Engineer: The target is a Pseudomonas LytR/AlgR family response regulator transcription factor.

Target sequence: MRQTFQGIPVEQITHFVAEDKYVIAYYADGFLLLRDTIRELETEFSDEFIRTHRKALVRRSLISMFKRRPDDTQAGEVLLLGTENWIPVSRSHSAQIKSAMGA

Starting nanobody, numbered sequentially: EVQLVESGGGLVQAGGSLRLSCAASGSIFRFIEMRWYRQAPGKQRELVASINSRGNTLYVDSVKGRFTISRDNAENTLYLQMNSLKPEDTAVYYCWDRAAGPWPIEYWGQGTQVTVSS

Backbone model:
Amino acid sequence: MRQTFQGIPVEQITHFVAEDKYVIAYYADGFLLLRDTIRELETEFSDEFIRTHRKALVRRSLISMFKRRPDDTQAGEVLLLGTENWIPVSRSHSAQIKSAMGA
Amino acid sequence: EVQLVESGGGLVQAGGSLRLSCAASGSIFRFIEMRWYRQAPGKQRELVASINSRGNTLYVDSVKGRFTISRDNAENTLYLQMNSLKPEDTAVYYCWDRAAGPWPIEYWGQGTQVTVSS
């Protein structure tokens, strides 16, 4: 299991977002481009991160709120604690996210 | 409603420079991240550069060292300075913006054409 991404400790990474052939890894002071896939990162860091969307993987410990979309109550968004980011939660991942927040 | 309008595109010789602007109009809201994308004929749109609310930047490898993303929060304008332009940079360039808050809305500009001739 990797301990850093391009010199940035993994524990500083808040979430990953797929963007075409790249994945963007976000941390408080910046972001990085990775060649990894969301699936590869999900598998490697499943203890620390949880999939919310086909394109998004978020740190489990930062999930603070889940809100259902007014226009699609089977989908929603989560707020990452200590950030201003609301990250989409797809229909297929909503139950998993709600269960993880209850744990 | 936010509208994004790109400008500054045009025809330029290889090795030249252009500065693209993206003016945001409409309701003012706090930006989380703004980006430039480009789309060459017959290809999918690709990320070029990104800047976050703290001013940190990110560039794809093909433009690193040649392009500089910046913004002016007082004028609500995003910029892309493009130096050492190559024919491969020929594309329509799009501004992209995402606001903070629940239900973050993504906004796209209509694009500005950049053509680099050899």

Analyst: All structures and outcomes here are computed by structure prediction, not measured.

Engineer: The first round is R54N, in CDR2, where Arg54 forms a salt bridge with target Asp29. What happens?

Analyst: Predicted binding is unchanged, so the baseline stays. Asn54 hydrogen-bonds to the backbone of target Ala28 instead, suggesting that a neutral polar residue can stand in for the charge.

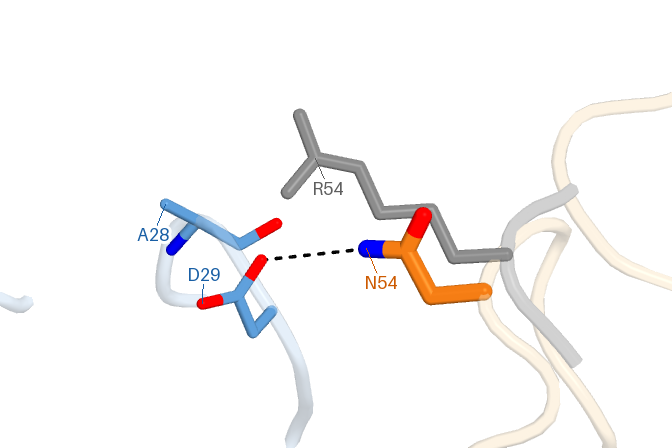
R54N beside target Ala28 and Asp29, with the old side chain gray, the new one orange and target residues blue. The close-ups each come from a single predicted structure, whose polar contacts are dashed; some don't hold up in repeat predictions, and the text doesn't count them.

Engineer: What about W103F, in CDR3? Trp103 lies against target Lys67, Arg68, Arg69, Pro70 and Glu77, with a backbone hydrogen bond to Glu77.

Analyst: Predicted binding is improved, making this the baseline. Phe103 keeps those contacts and adds target Gly76. Elsewhere, binder Asp61 gains a salt bridge with target Arg35, while binder Pro104 leaves Glu77. Shedding bulk may let the nanobody settle better.

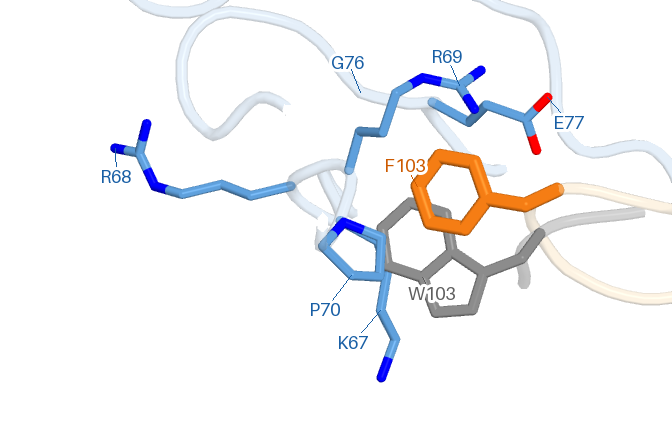
W103F with target Lys67, Arg68, Arg69, Pro70, Gly76 and Glu77.

Engineer: And I51L+N52I+S53T+T57G, in CDR2? Asn52 rests on target Phe31, Ile51 and Thr57 graze it, and Ser53 has no consistent partner.

Analyst: The calculation strongly disfavors the set and finds no reliable binding arrangement. The loop's shape may be disturbed, but no single change can be blamed.

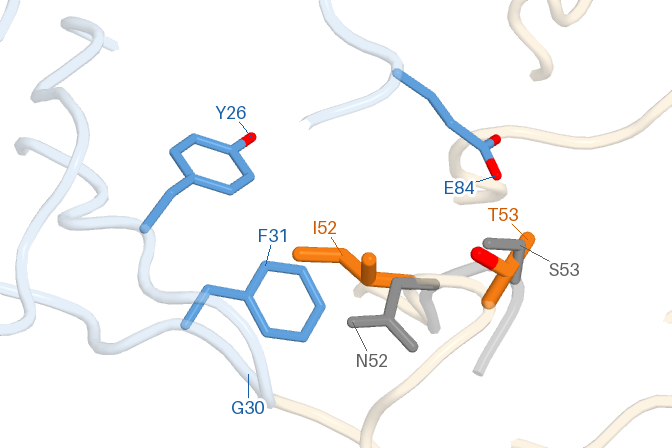
N52I and S53T overlaid on the earlier pose, near target Tyr26, Gly30, Phe31 and Glu84.

Engineer: What does F103G do? It removes the ring lying along the target's Lys67 to Pro70 stretch, Gly76 and Glu77.

Analyst: It is predicted to be tolerated, without gain, so Phe103 stays. Only the backbone hydrogen bond to Glu77 remains, which suggests the ring contributes little overall.

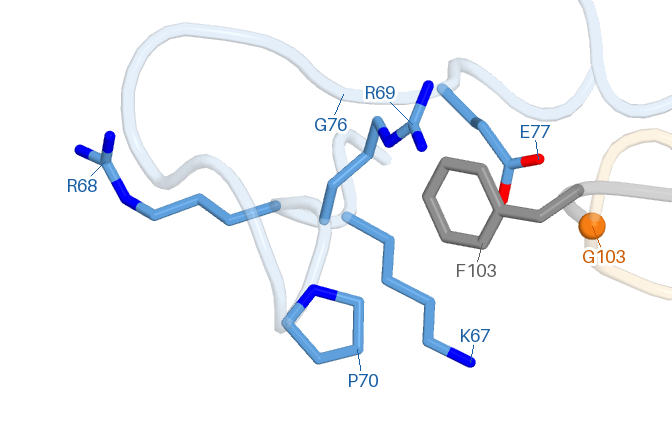
F103G with target Lys67 to Pro70, Gly76 and Glu77.

Engineer: Next is F31I, in CDR1. The binder's own Phe31 has no lasting contact with the target.

Analyst: Predicted affinity is higher, and the change joins the baseline. Ile31 has no steady partner either, and binder Glu33 loses its packing against target Tyr26. The contacts don't explain the gain.

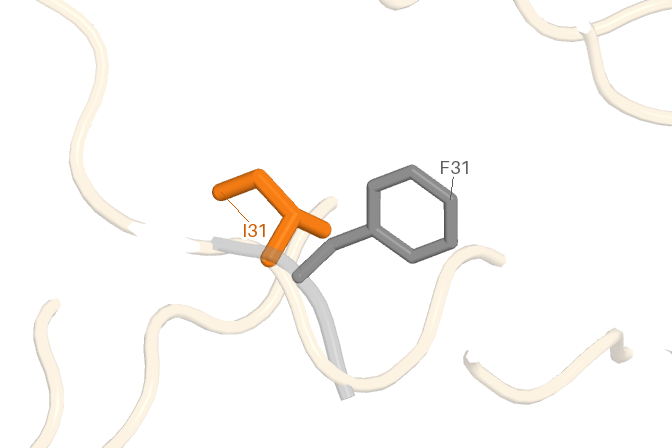
F31I, with no target residue close enough to draw.

Engineer: How does F29V+S53N+A99S+F103L fare? Phe29 in CDR1 and Ala99 in CDR3 lack steady partners, Ser53 now brushes target Glu84, and Phe103 has the contacts just described.

Analyst: The modelled interaction gets stronger, and all four carry forward. Asn53 hydrogen-bonds to Glu84, and Leu103 keeps target Arg69, Pro70 and Glu77, backbone bond included. Val29 and Ser99 still lack partners.

Binder Arg98 gains a hydrogen bond to target Trp86's backbone, binder Pro104 meets Trp86, and binder Glu33 regains its packing on target Tyr26. CDR3 may sit better, though the credit belongs to the set.

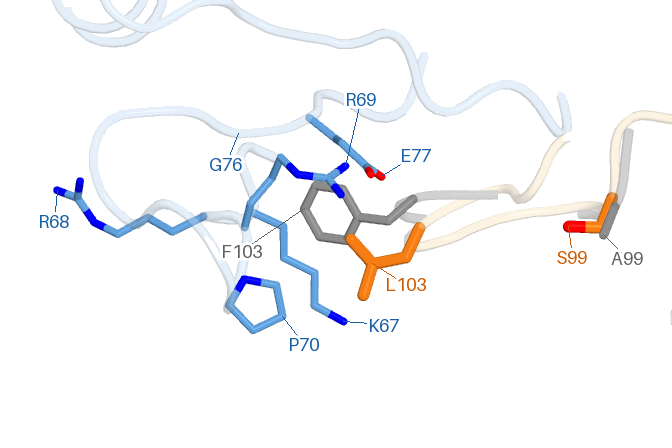
F103L and A99S with target Lys67 to Pro70, Gly76 and Glu77.

Engineer: Consider R30Y+N52V+G101A+P102F. CDR1's Arg30 forms a salt bridge with target Glu84, and Asn52 rests on target Phe31. In CDR3, Gly101 skims target Glu84 and Trp86, while Pro102 sits against target Lys67 and Trp86.

Analyst: Predicted binding is sharply reduced, with no dependable pose, so the baseline holds. The lost charge pair or a reshaped loop could be responsible, but this round can't separate them.

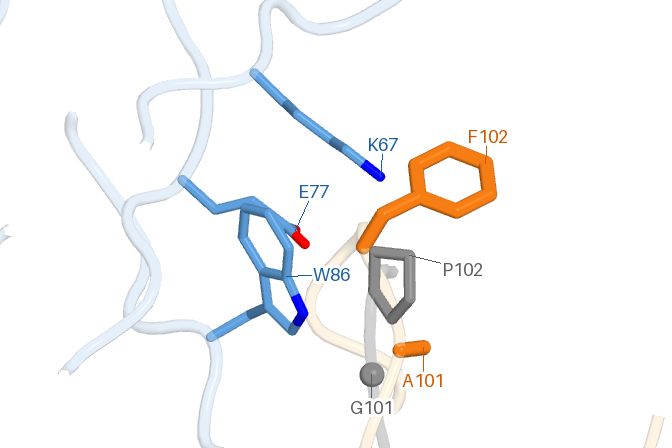
P102F and G101A with target Lys67, Glu77 and Trp86.

Engineer: What about N53S, which restores serine where Asn53 hydrogen-bonds to target Glu84?

Analyst: Predicted affinity is about the same, and Asn53 stays. Ser53 makes no steady contact, so that hydrogen bond seems dispensable and is unlikely to explain the earlier gain alone.

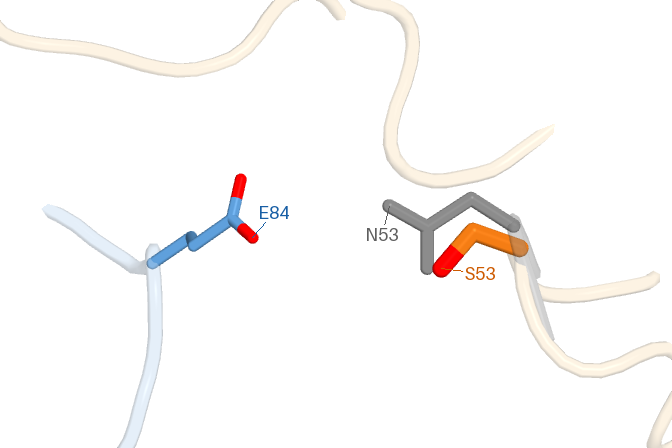
N53S beside target Glu84.

Engineer: Then R35Y, in CDR1? The binder's Arg35 forms a salt bridge with target Glu19 and a hydrogen bond with target Tyr26.

Analyst: It is predicted to be severely damaging, and the complex can't be placed with confidence. Tyrosine lacks arginine's positive charge and flexible reach, which probably serve those two partners together.

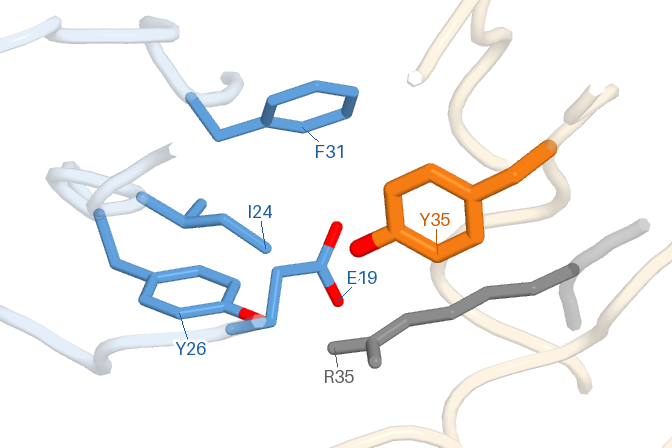
R35Y with target Glu19, Ile24, Tyr26 and Phe31.

Engineer: How about L58M, in CDR2? Leu58 nestles against the target strand carrying Phe31, Leu32 and Leu33.

Analyst: Predicted affinity is lower. Met58 keeps those neighbors and also reaches target Ile24, but a flexible, unbranched chain may fit this hydrophobic patch less snugly.

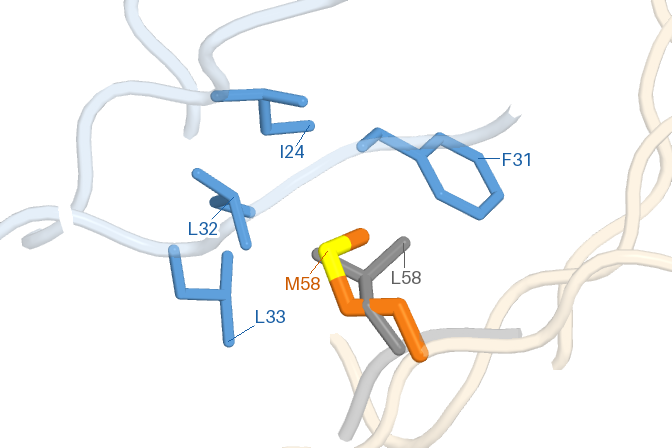
L58M with target Ile24, Phe31, Leu32 and Leu33.

Engineer: And L58F, putting a ring in place of that leucine against the same strand?

Analyst: The modelled interaction gets much weaker, so Leu58 remains. Phe58 touches target Ile24, Phe31 and Leu33 but loses Leu32. Both replacements are hydrophobic and reach farther, so leucine's compact shape is probably what matters.

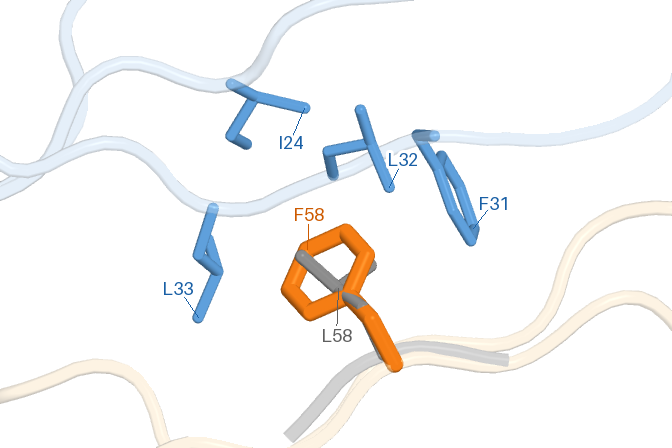
L58F with target Ile24, Phe31, Leu32 and Leu33.

Engineer: What does E33Q do? CDR1's Glu33 hydrogen-bonds to target Tyr26 and lies against both that ring and target Phe31.

Analyst: Predicted binding is greatly reduced, and no trustworthy pose emerges. Glutamine is nearly the same size, which points to the charge. A carboxylate may accept the tyrosine's hydrogen bond better, or help position the binder's nearby Arg35.

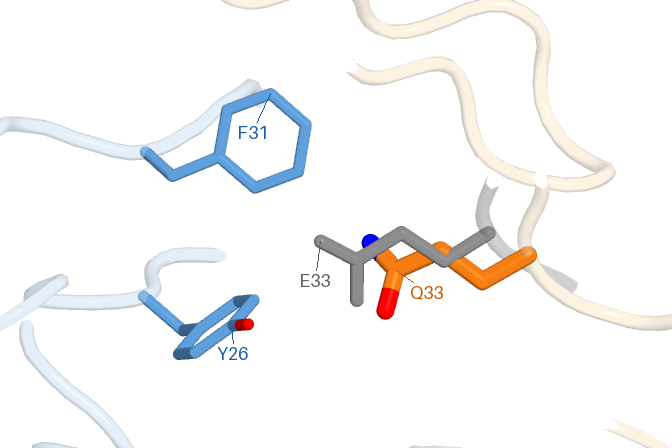
E33Q with target Tyr26 and Phe31.

Engineer: Next is S50G, in CDR2, where Ser50 touches target Phe31.

Analyst: The calculation is indifferent, and the baseline keeps serine. Gly50 only grazes the ring, so the serine's contact appears to add little.

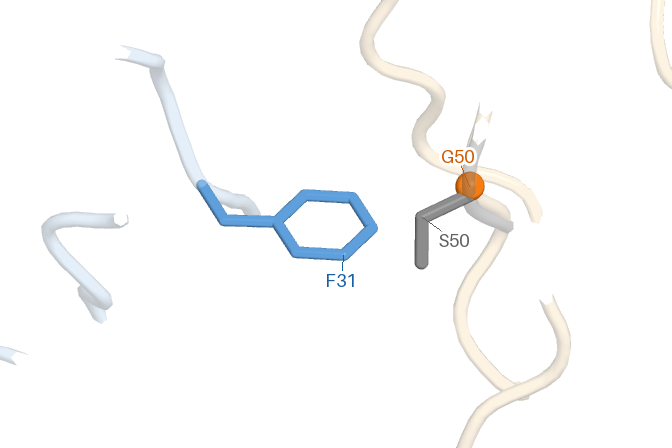
S50G beside target Phe31.

Engineer: What about P102G, replacing the proline that sits against target Lys67 and Trp86?

Analyst: Predicted affinity is far lower. Gly102 makes only faint contact with target Lys67, Glu77 and Trp86, and binder Asn56 loses its packing against target Asp29. Glycine probably gives up both nonpolar surface and loop stiffness.

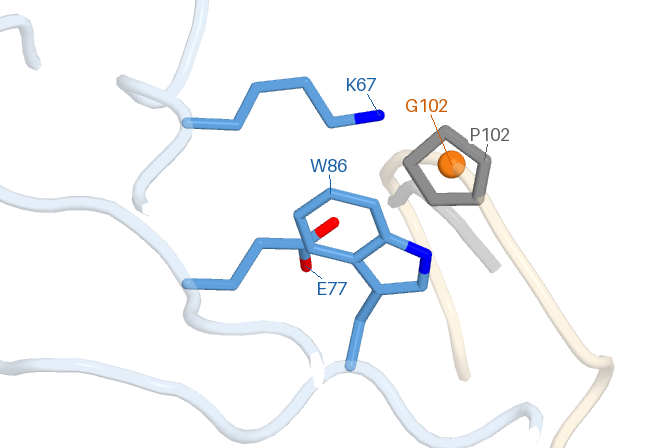
P102G with target Lys67, Glu77 and Trp86.

Engineer: And P102I, offering Lys67 and Trp86 a branched hydrophobic side chain instead of proline?

Analyst: That change is heavily disfavored by the calculation. Ile102 still meets both target residues, so contact alone seems insufficient. Proline's ring shape or backbone restraint is the likelier requirement.

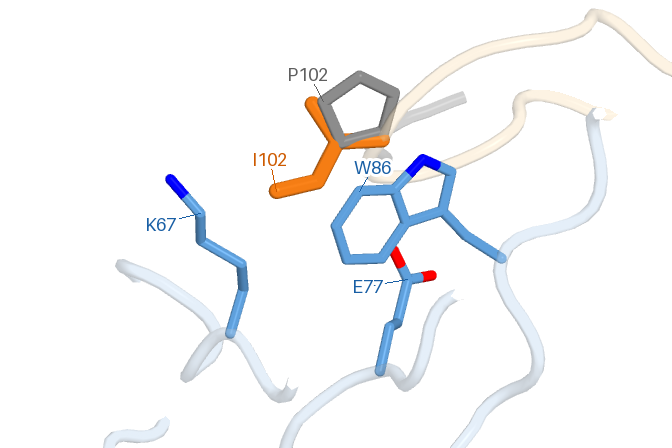
P102I with target Lys67, Glu77 and Trp86.

Engineer: How does P104L fare, in CDR3? Pro104 leans on target Trp86.

Analyst: The modelled interaction gets weaker, so the proline stays. Leu104 retains Trp86 and adds a backbone hydrogen bond to target Glu77. However, binder Asn56 loses its backbone hydrogen bond and packing with target Asp29, so a local gain may come with a shift across the interface.

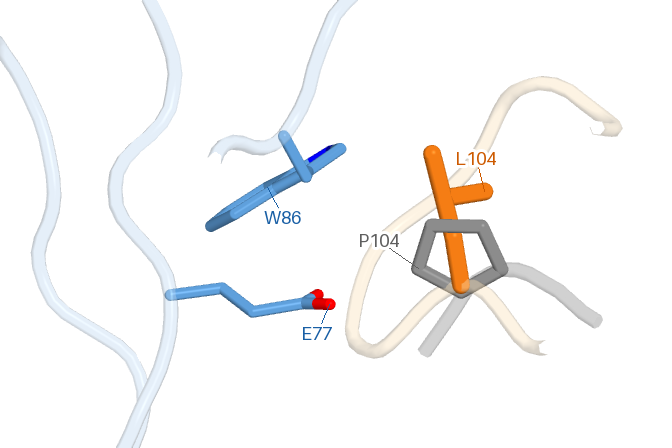
P104L with target Glu77 and Trp86.

Engineer: What about P102A, a small side chain where the proline meets target Lys67 and Trp86?

Analyst: It is predicted to be very damaging, and the baseline stands. Ala102 keeps both contacts and binder Gly101 gains a backbone hydrogen bond to Trp86, while binder Asn56 again loses its packing against target Asp29. Glycine, isoleucine and alanine all fall short, which fits a role for proline in shaping CDR3.

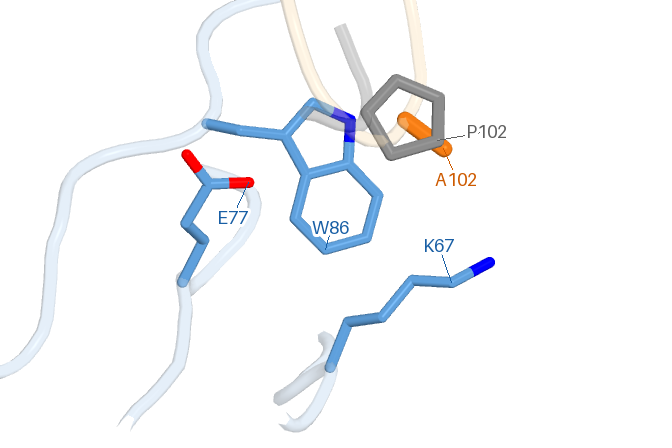
P102A with target Lys67, Glu77 and Trp86.

Engineer: Which design is best overall?

Analyst: The one carrying F29V+F31I+S53N+A99S+W103L. Its predicted binding is greatly improved over the start, and its interface is modelled with confidence.

Final sequence: EVQLVESGGGLVQAGGSLRLSCAASGSIVRIIEMRWYRQAPGKQRELVASINNRGNTLYVDSVKGRFTISRDNAENTLYLQMNSLKPEDTAVYYCWDRSAGPLPIEYWGQGTQVTVSS

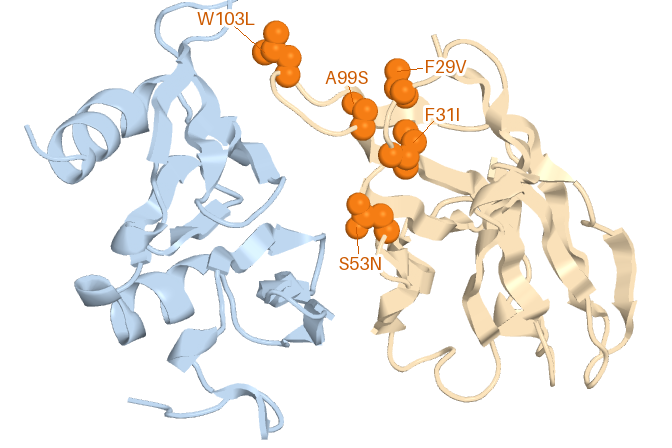
The final complex, with the target pale blue, the binder pale orange and side chains that differ from the start as orange spheres.

Engineer: What does this target want from a binder?

Analyst: The predictions favor a charged pair on the binder: Glu33 facing target Tyr26 and Phe31, and Arg35 reaching target Glu19 and Tyr26. They favor a compact, branched Leu58 on the target's Phe31 to Leu33 strand. They also favor prolines against target Trp86, at binder position 102 above all and at 104 as well.

There is more freedom at binder positions 50, 53 and 54. Position 103 does better in the calculation with less bulk than tryptophan, and every residue tried there keeps the backbone bond to target Glu77. Isoleucine is favored over phenylalanine at binder position 31, for reasons the contacts don't reveal.

The predictions argue against neutralizing binder Glu33 or Arg35, putting longer side chains at 58, or replacing either proline. Both sets that swap binder Asn52 for a hydrophobic residue also fare badly, though neither isolates it. Extra contacts alone are no guide, since several changes add one and still lower predicted affinity.